# Mutating a helical minibinder against a DUF3168 protein

The target was a DUF3168 domain-containing protein, possibly just one domain of it. Its site combined the face of an N-terminal helix with neighbouring loops and short stretches of strand. A 91-residue minibinder met this surface with its second and third helices.

Target sequence: MTFDEIRIAIESRMVAWDGVPVAYDGAPNGPSVDTAIANQEPWVRLTIQHGDSFVAGLGSEPCVRRPGLIMCQVFTKDNQGSRQAYQIADSLAAHLQFWRTGHLETLASSVQRVGPSEGNYQLNVTTPFRVG

Starting binder: SLLDEFEQVFRMMENVYRKMRAVGAGRGPGDEEADRILARYAEEMGDYEEIFVALAIRILNNGPPDEQRRVRQLARQFLDMMDDIDRILRQ

Backbone model:
């Protein structure tokens, strides 16, 4: 799979998620995300972080492995506790972890607490993937 | 409309999927022609998926709630098709 095919696969998976508005990397936020921000409603930013590619196998046609990370930044209203953010994180993990499509496979999701920042409460939900 | 374009792309993807299912059902061990046909359909599906995801994101960002719901519904059906395609290609 090419890097663009990996992006397409991950974004295709994410558009099926029935959660909160999602900001896709490199695209304008659009009214759904802008409204969520303005009304202090929950929203998510999706980014894809690629690791270093490496060669696997020793045949005449080398196989390339492409590790990476699906990063979901979860934003909820500050000063209402963390419950809503953790519920969204659980929903994202259930949708993204242990998923396979073509040569792409995802592993267990993890949560990193960022906490209050700029009027939001933030969690990061990270889902490792490998291609190849 | 943008939703009409999105639904049309989804119907094209369904058609490719049905063809892949038919070829997969008739496939025996070492059937090189079936493998070539499936690889060609998989490439066609990938081309449609690129258009599908671009239109989905535009509608999810800019469309009314009922159109957004329709996009998510079809995206879930697409994921089910892709799971079955992955099974077909692995046999």
């Amino acid at each position: 799979m090419t890097f663009d095919e990996i992006r397409i696969a991950i974004e295709s998976r994410m558009v099926a998620w029935d959660g909160v508005p999602v900001a896709y990397d490199g695209a304008p936020n659009g009214p759904s995300v802008d409204t969520a921000i303005a009304n202090q409603e929950p929203w998510v930013r999706l980014t894809i972080q690629h690791g270093d590619s490496f060669v696997a196998g020793l045949g005449s046609e080398p196989c390339v492995r492409r590790p990476g990370l699906i990063m979901c930044q979860v934003f909820t209203k500050d000063n209402q506790g963390s419950r809503q953010a953790y519920q969204i994180a659980d929903s994202l993990a259930a949708h993204l972890q242990f998923w396979r499509t073509g040569h792409l496979e995802t592993l267990a999701s993890s949560v990193q607490r960022v906490g209050p920042s700029e009027g939001n409460y933030q969690l990061n939900v990270t889902t490792p993937f490998r291609v190849g | 409309s943008l939703l009409d374009e999105f639904e049309q792309v989804f119907r094209m993807m369904e058609n490719v999927y049905r063809k892949m299912r038919a070829v997969g059902a008739g496939r025996g061990p070492g059937d090189e022609e079936a493998d070539r046909i499936l690889a060609r359909y998989a490439e066609e599906m990938g081309d449609y998926e690129e258009i599908f995801v671009a239109l989905a994101i535009r509608i999810l960002n800019n469309g009314p709630p009922d159109e957004q719901r329709r996009v998510r519904q079809l995206a879930r059906q697409f994921l089910d098709m892709m799971d079955d395609i992955d099974r077909i290609l692995r046999q």

Nothing here was measured: the complexes were computed, and effects on binding were predicted from them. Each round mutated the binder and compared the result with the incumbent, the best design up to that point.

## The rim along helix 3

Round 1 put glutamine in place of the binder's Arg76, which grazed the target's Ala16 and Asp18. With this mutation, the binder's hold was predicted to loosen. Gln76 only brushed Ala16. Losing a positive charge near Asp18 may have mattered, though such faint contacts explained little.

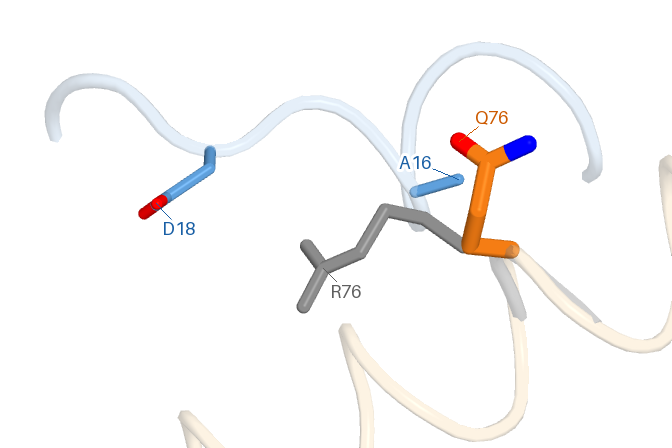
Glutamine in place of Arg76 near Ala16 and Asp18, with the old side chain gray, the new one orange and target residues blue. The close-ups each come from a single predicted structure, whose polar contacts are dashed; a bond that most other predictions lack is treated as absent in the text.

Round 2 tried glutamate in place of Arg90, which sat near the like-charged Arg100 of the target. The predicted effect on binding was neutral, so the incumbent stayed. Glu90 found no lasting partner, which may be why reversing the charge bought nothing. The binder's Asp86 gained a hydrogen bond to target Thr101, while its Asn61 lost one to the Pro28 backbone.

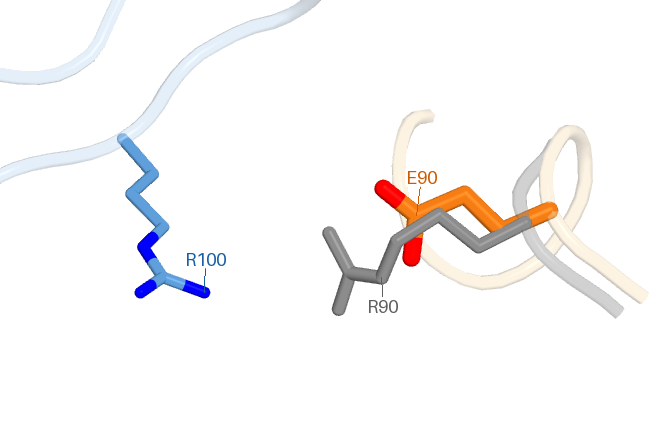
Glutamate in place of Arg90, beside the target's Arg100.

## The face of the target helix

Round 3 combined serine in place of Ala34 with tyrosine in place of Glu49. Ala34 had no steady target contact, whereas Glu49 lay against the target's Ile8 and Ser12 and hydrogen-bonded to the serine. This binder was predicted to fall far short of the incumbent, and no reliable complex emerged. Trading that bond for a bulky ring was a plausible cause, but the mutations were not separated.

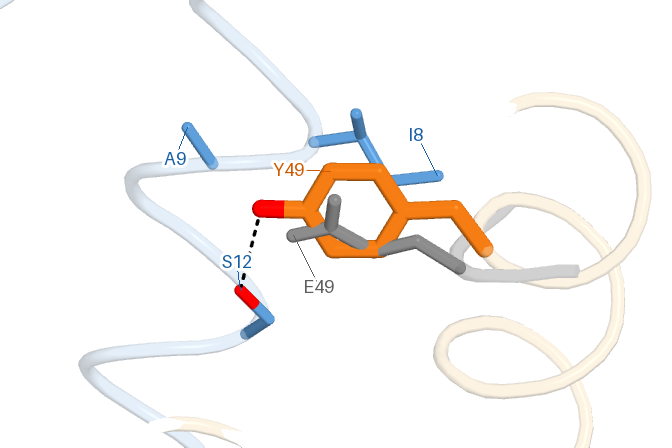
Tyrosine in place of Glu49, with target Ile8, Ala9 and Ser12.

Round 4 brought tyrosine in place of Glu50 and alanine in place of Arg76. Glu50 rested on the target's Ile8, close to the like-charged Asp4, and Arg76 grazed Ala16 and Asp18. With both mutations, the modelled hold loosened sharply and the binder's placement became uncertain. Any relief of charge repulsion was apparently outweighed, whether by the ring's bulk, the missing arginine or both.

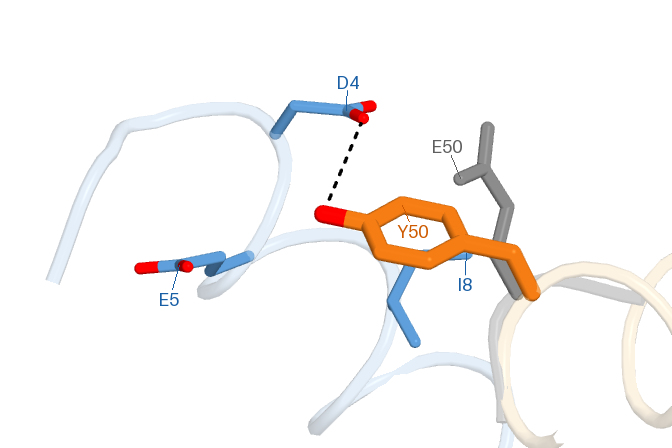
Tyrosine in place of Glu50, with target Asp4, Glu5 and Ile8.

Round 5 tested histidine in place of Val53, which nestled against the target's Glu11 and Ser12. The computed effect on binding was strongly negative. There was no dependable pose to inspect, but a larger, polar ring probably fitted badly where valine had allowed the helices to sit close.

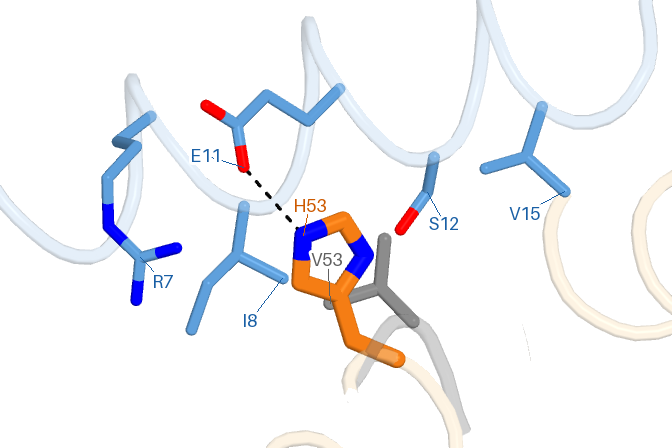
Histidine in place of Val53, with target Ile8, Glu11, Ser12 and Val15.

Round 6 placed tyrosine in place of Ala75, whose methyl group touched the target's Val15 and Ala16. The variant was expected to bind far less well than the incumbent, and it had no convincing docked arrangement. A space suited to alanine likely could not take an aromatic ring without pushing the partners apart.

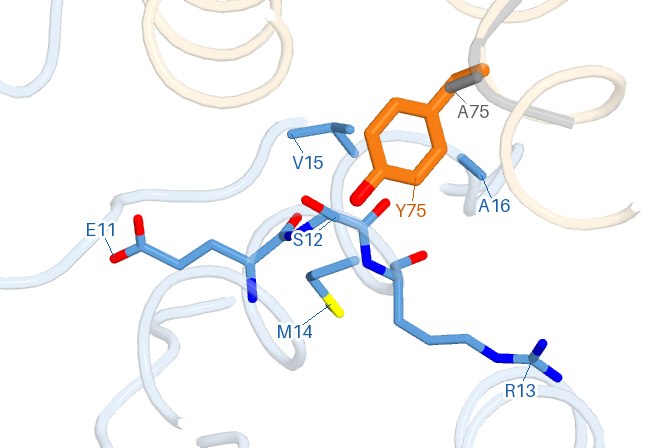
Tyrosine in place of Ala75, overlaid on the earlier design's pose, with target Ser12, Val15 and Ala16.

Round 7 paired leucine in place of Glu49 with serine in place of Arg76, changing the binder's partner for Ile8 and Ser12 and its light contact with Ala16 and Asp18. The predicted hold weakened greatly, leaving the pose unresolved. Leucine could not hydrogen-bond to the target's Ser12, though removing the arginine may also have contributed.

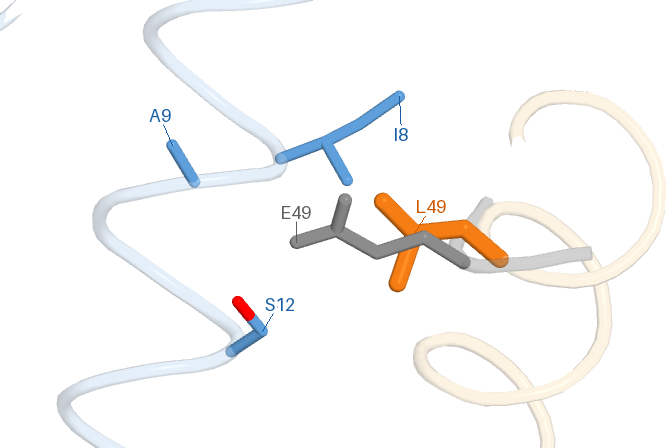
Leucine in place of Glu49, with target Ile8, Ala9 and Ser12.

Round 8 again used leucine in place of Glu49, now with isoleucine in place of Arg72, which leaned on the target's Asp18. The effect on modelled binding was severely negative, with no trustworthy complex. Both mutations replaced a charged group with hydrocarbon next to a polar target residue, so either could have been responsible.

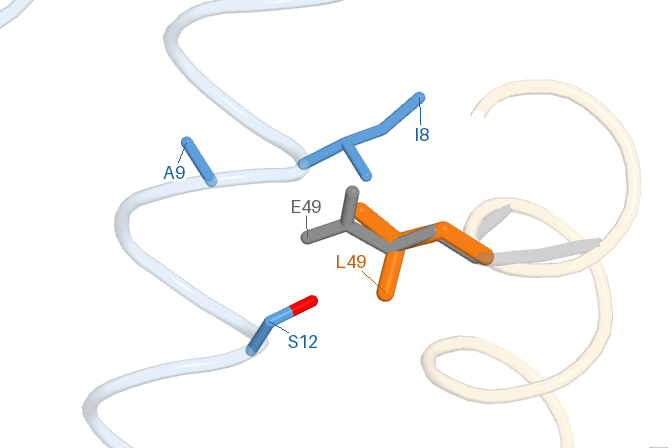
Leucine in place of Glu49, overlaid on the earlier design's pose, with target Ile8, Ala9 and Ser12.

Round 9 introduced phenylalanine in place of Leu79, which lay against the target's Arg13 and Ala16. This binder was predicted to underperform the incumbent by a wide margin and could not be placed with confidence. The rigid ring may have been too broad for the space beside Arg13.

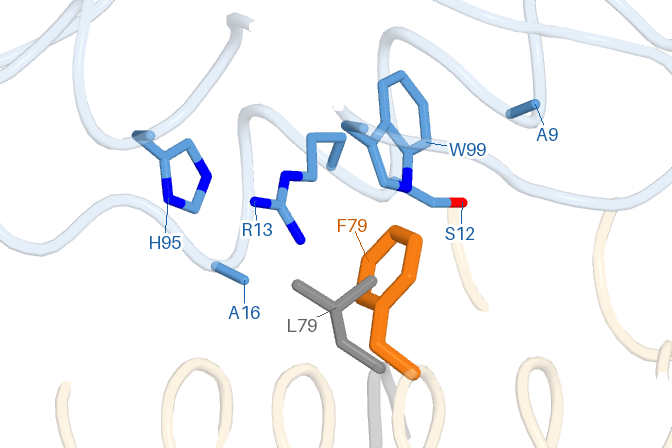
Phenylalanine in place of Leu79, with target Ser12, Arg13, Ala16 and Trp99.

## The loops and the flanks of the helix

Round 10 combined glutamine in place of Asn61 with threonine in place of Met82. Asn61 hydrogen-bonded to the backbone of the target's Pro28 and made a main-chain bond with Ser32, while Met82 only skimmed Thr101. With this pair, the hold was predicted to tighten, and the variant became the incumbent. Gln61 kept those bonds and also settled against Asn29, whereas Thr82 had no persistent target contact. Glutamine's extra reach may have suited the loop, but neither mutation was tested alone.

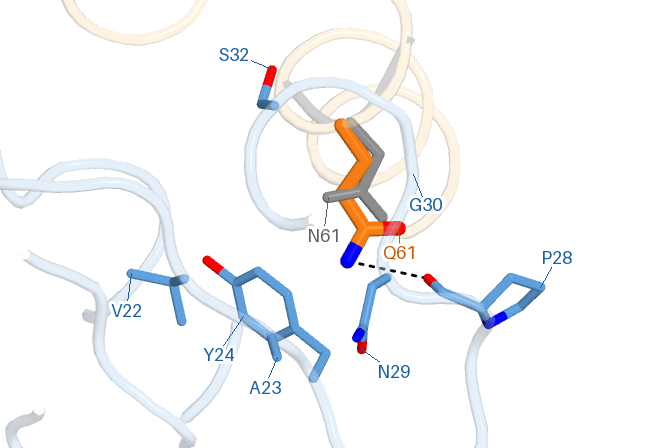
Glutamine in place of Asn61, with target Pro28, Asn29, Gly30 and Ser32.

Round 11 returned to glutamine in place of Arg76, which in the new incumbent hydrogen-bonded to the backbone of the target's Ala16. This time the predicted effect was neutral, and the mutation was not kept. Gln76 merely brushed Ala16, but the binder's Arg72 gained a salt bridge to Asp18. That may have compensated, which would explain why the same mutation cost more in round 1.

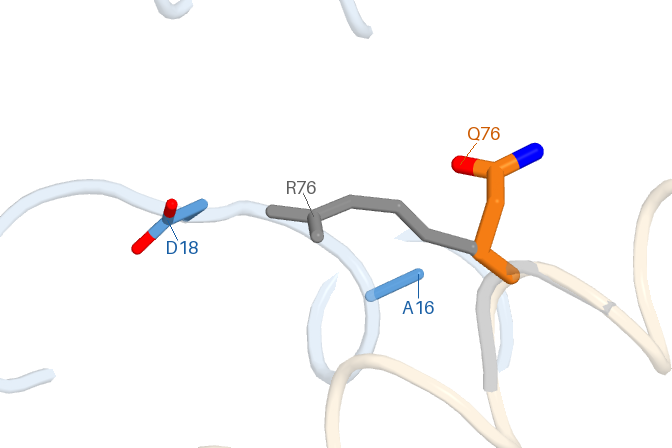
Glutamine in place of Arg76, with target Ala16 and Asp18.

Round 12 put aspartate in place of Ile57, which contacted the target's Glu11 and Tyr24. The variant was computed to bind far more weakly than the incumbent, and no credible pose formed. Aspartate removed a hydrophobic surface from the tyrosine and brought a negative charge close to Glu11, both probably unfavorable.

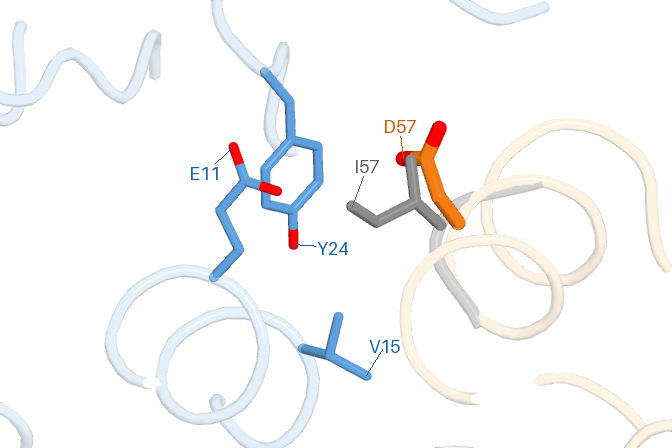
Aspartate in place of Ile57, with target Glu11, Val15 and Tyr24.

Round 13 tried glutamine in place of Leu79, the residue against the target's Arg13 and Ala16. With Gln79, the modelled hold tightened, and this design took over as incumbent, carrying Gln61 and Thr82 along. Gln79 gave up the Ala16 contact but still lay along Arg13 and now hydrogen-bonded to it. A slim, flexible amide seemed to suit that arginine better than either leucine or phenylalanine, which offered no acceptor.

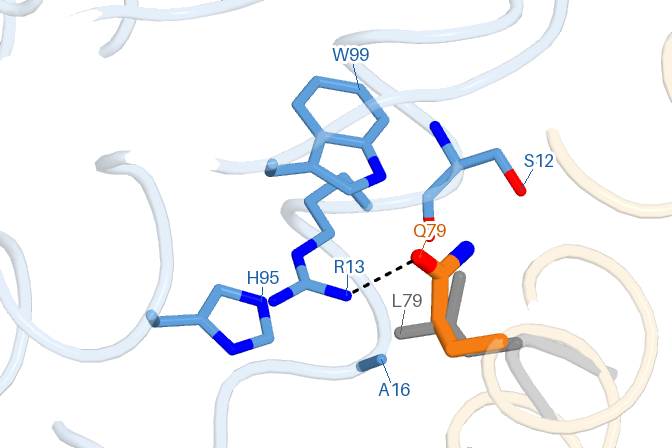
Glutamine in place of Leu79, with target Ser12, Arg13 and Ala16.

## Contacts along both binder helices

Round 14 joined leucine in place of Glu49 to glutamine in place of Leu60. Glu49 still engaged the target's Ile8 and Ser12, while Leu60 covered Val15 and made a backbone hydrogen bond to Ser32. The predicted effect was strongly negative. Leu49 touched only Ile8. Gln60 kept the old contacts and added a bond to the Val15 backbone, the binder's Gln79 bonded to Ser12, and its Gln61 shifted from the Asn29 backbone to Pro28, losing some bonding to Ser32. The new bonds evidently did not make up for what the pair disturbed.

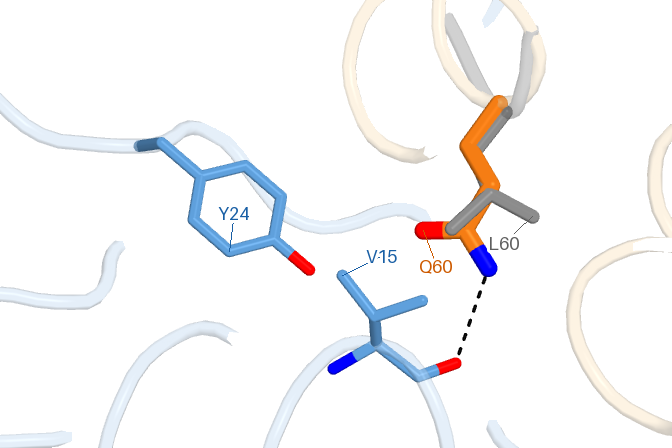
Glutamine in place of Leu60, with target Val15 and Tyr24.

Round 15 took leucine in place of Glu49, the partner of Ser12, with threonine in place of Arg72, which by now formed a salt bridge with the target's Asp18. This binder was expected to trail the incumbent badly. Leu49 again kept only Ile8, and Thr72 touched Ala16 and Asp18 without a charge to offer. The binder's Arg76 picked up the Asp18 bridge and a bond to the Ala16 backbone, and Gln79 bonded to Ser12. These stand-ins apparently could not replace the original pairings.

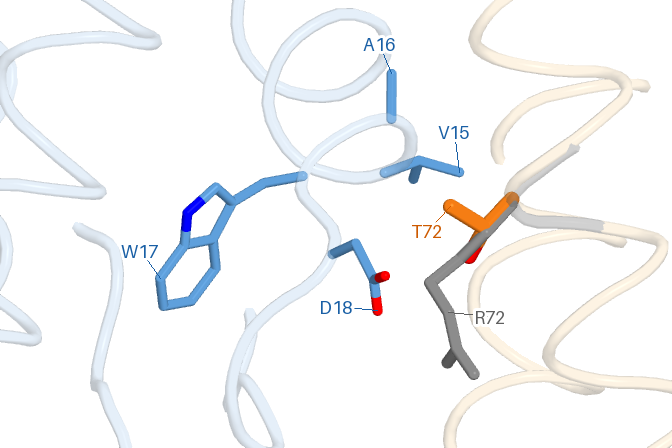
Threonine in place of Arg72, with target Ala16, Trp17 and Asp18.

Round 16 used leucine in place of both Glu49 and Gln79, which hydrogen-bonded to the target's Ser12 and Arg13 respectively. With both leucines, the predicted hold loosened greatly. Leu49 met only Ile8, Leu79 returned to Arg13 and Ala16, and the binder's Gln61 lost its bond to the Asn29 backbone. Undoing round 13 probably explained part of the drop, with the lost Ser12 bond a likely further cost.

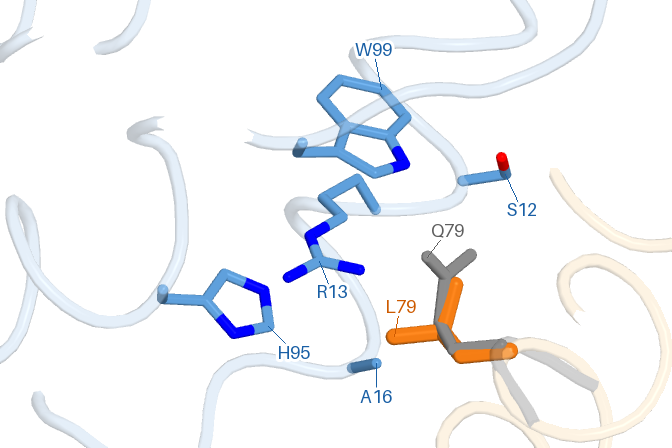
Leucine in place of Gln79, with target Ser12, Arg13 and Ala16.

Round 17 tested arginine in place of Gln68, which in the incumbent only glanced off the target's Ser32. The computed effect on binding was neutral, and the mutation was not adopted. Arg68 was just as loosely engaged, suggesting a peripheral position. The binder's Gln61 swapped its bond from the Asn29 backbone to that of Pro28.

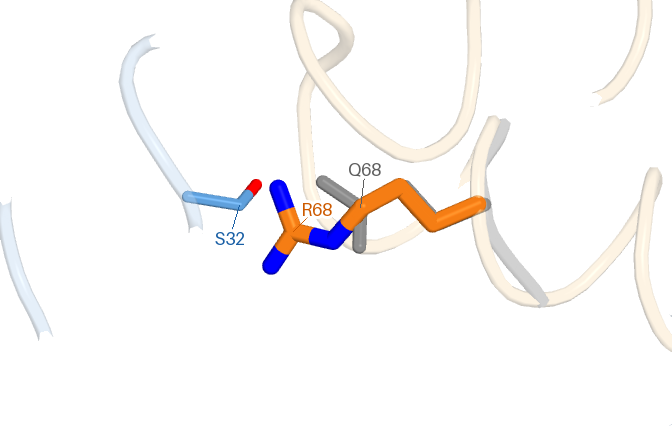
Arginine in place of Gln68, beside the target's Ser32.

Round 18 combined phenylalanine in place of Met45, which had no regular target contact, with threonine in place of Arg72, the salt-bridge partner of Asp18. The variant was predicted to bind much less well than the incumbent. Phe45 stayed clear of the target, and Thr72 touched Asp18 without the bridge. The binder's Phe78 came against Ser12, while Glu49 lost its packing there. The missing charge pair was a likely cause, but Phe45 could also have shifted the helices.

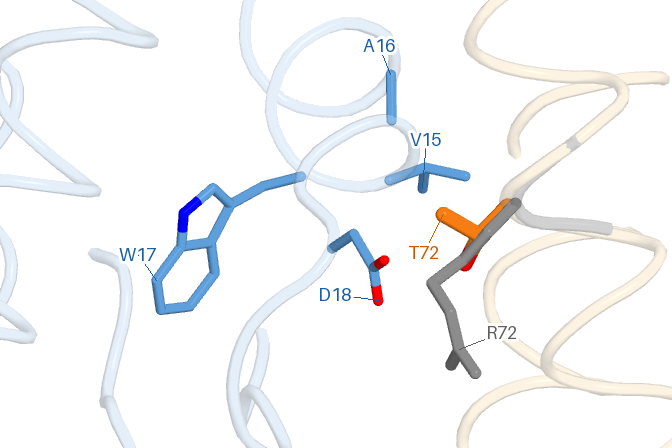
Threonine in place of Arg72, with target Val15, Ala16 and Asp18.

Round 19 put alanine in place of Asp86, which hydrogen-bonded to the backbone of the target's Gly102. With this mutation, the hold was predicted to loosen. Ala86 no longer held any target contact, although the binder's Gln61 gained a bond to the Pro28 backbone. The carboxylate had probably helped pin down the far end of helix 3.

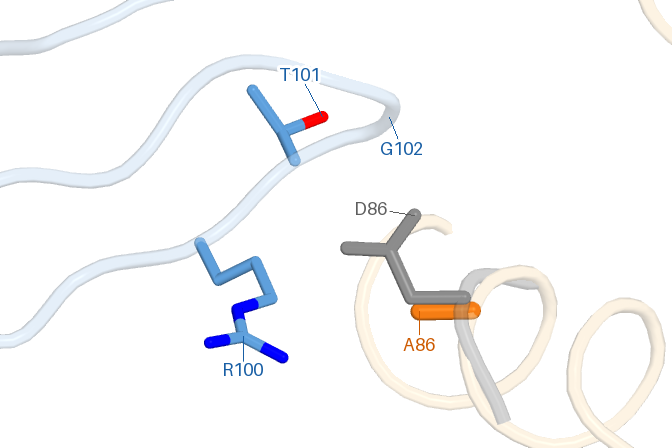
Alanine in place of Asp86, with target Arg100, Thr101 and Gly102.

## The whole interface

The best design was the round 13 incumbent, with glutamine in place of Asn61 and Leu79 and threonine in place of Met82. It had a confidently modelled interface and was predicted to bind far better than the start.

Final binder: SLLDEFEQVFRMMENVYRKMRAVGAGRGPGDEEADRILARYAEEMGDYEEIFVALAIRILQNGPPDEQRRVRQLARQFQDMTDDIDRILRQ

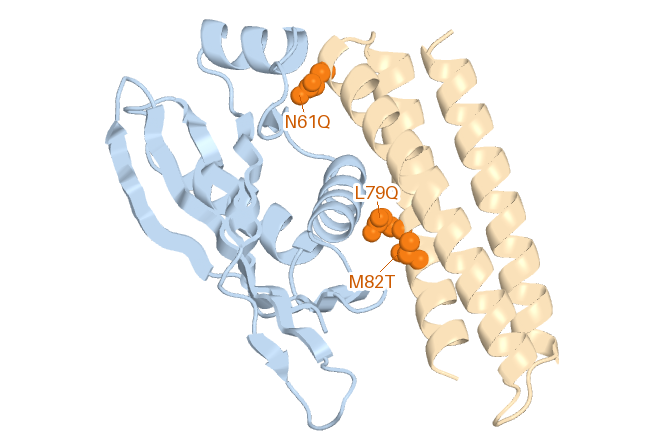
The final complex, with the target pale blue, the binder pale orange and side chains that differ from the start shown as orange spheres.

The predictions favored a compact hydrophobic centre: the binder's Val53 against Glu11 and Ser12, Ala75 against Val15 and Ala16, and Ile57 against Tyr24. Ala56 and Leu60 also covered the target's Val15, though neither was tested alone.

Around that centre they favored polar side chains with specific partners, most clearly Gln79 for the target's Arg13 and Asp86 for the Gly102 backbone. Glu49 for Ser12, Arg72 for Asp18 and Gln61 for the Asn29 loop also looked worth keeping, although that evidence came from paired mutations. Binder positions 68 and 90 tolerated the substitutions tried, while position 76 depended on context.

The predictions argued against rings at binder positions 53, 75 and 79, a negative charge at 57, and swapping the polar partners of the target's Ser12, Arg13 and Asp18 for plain hydrophobic contact.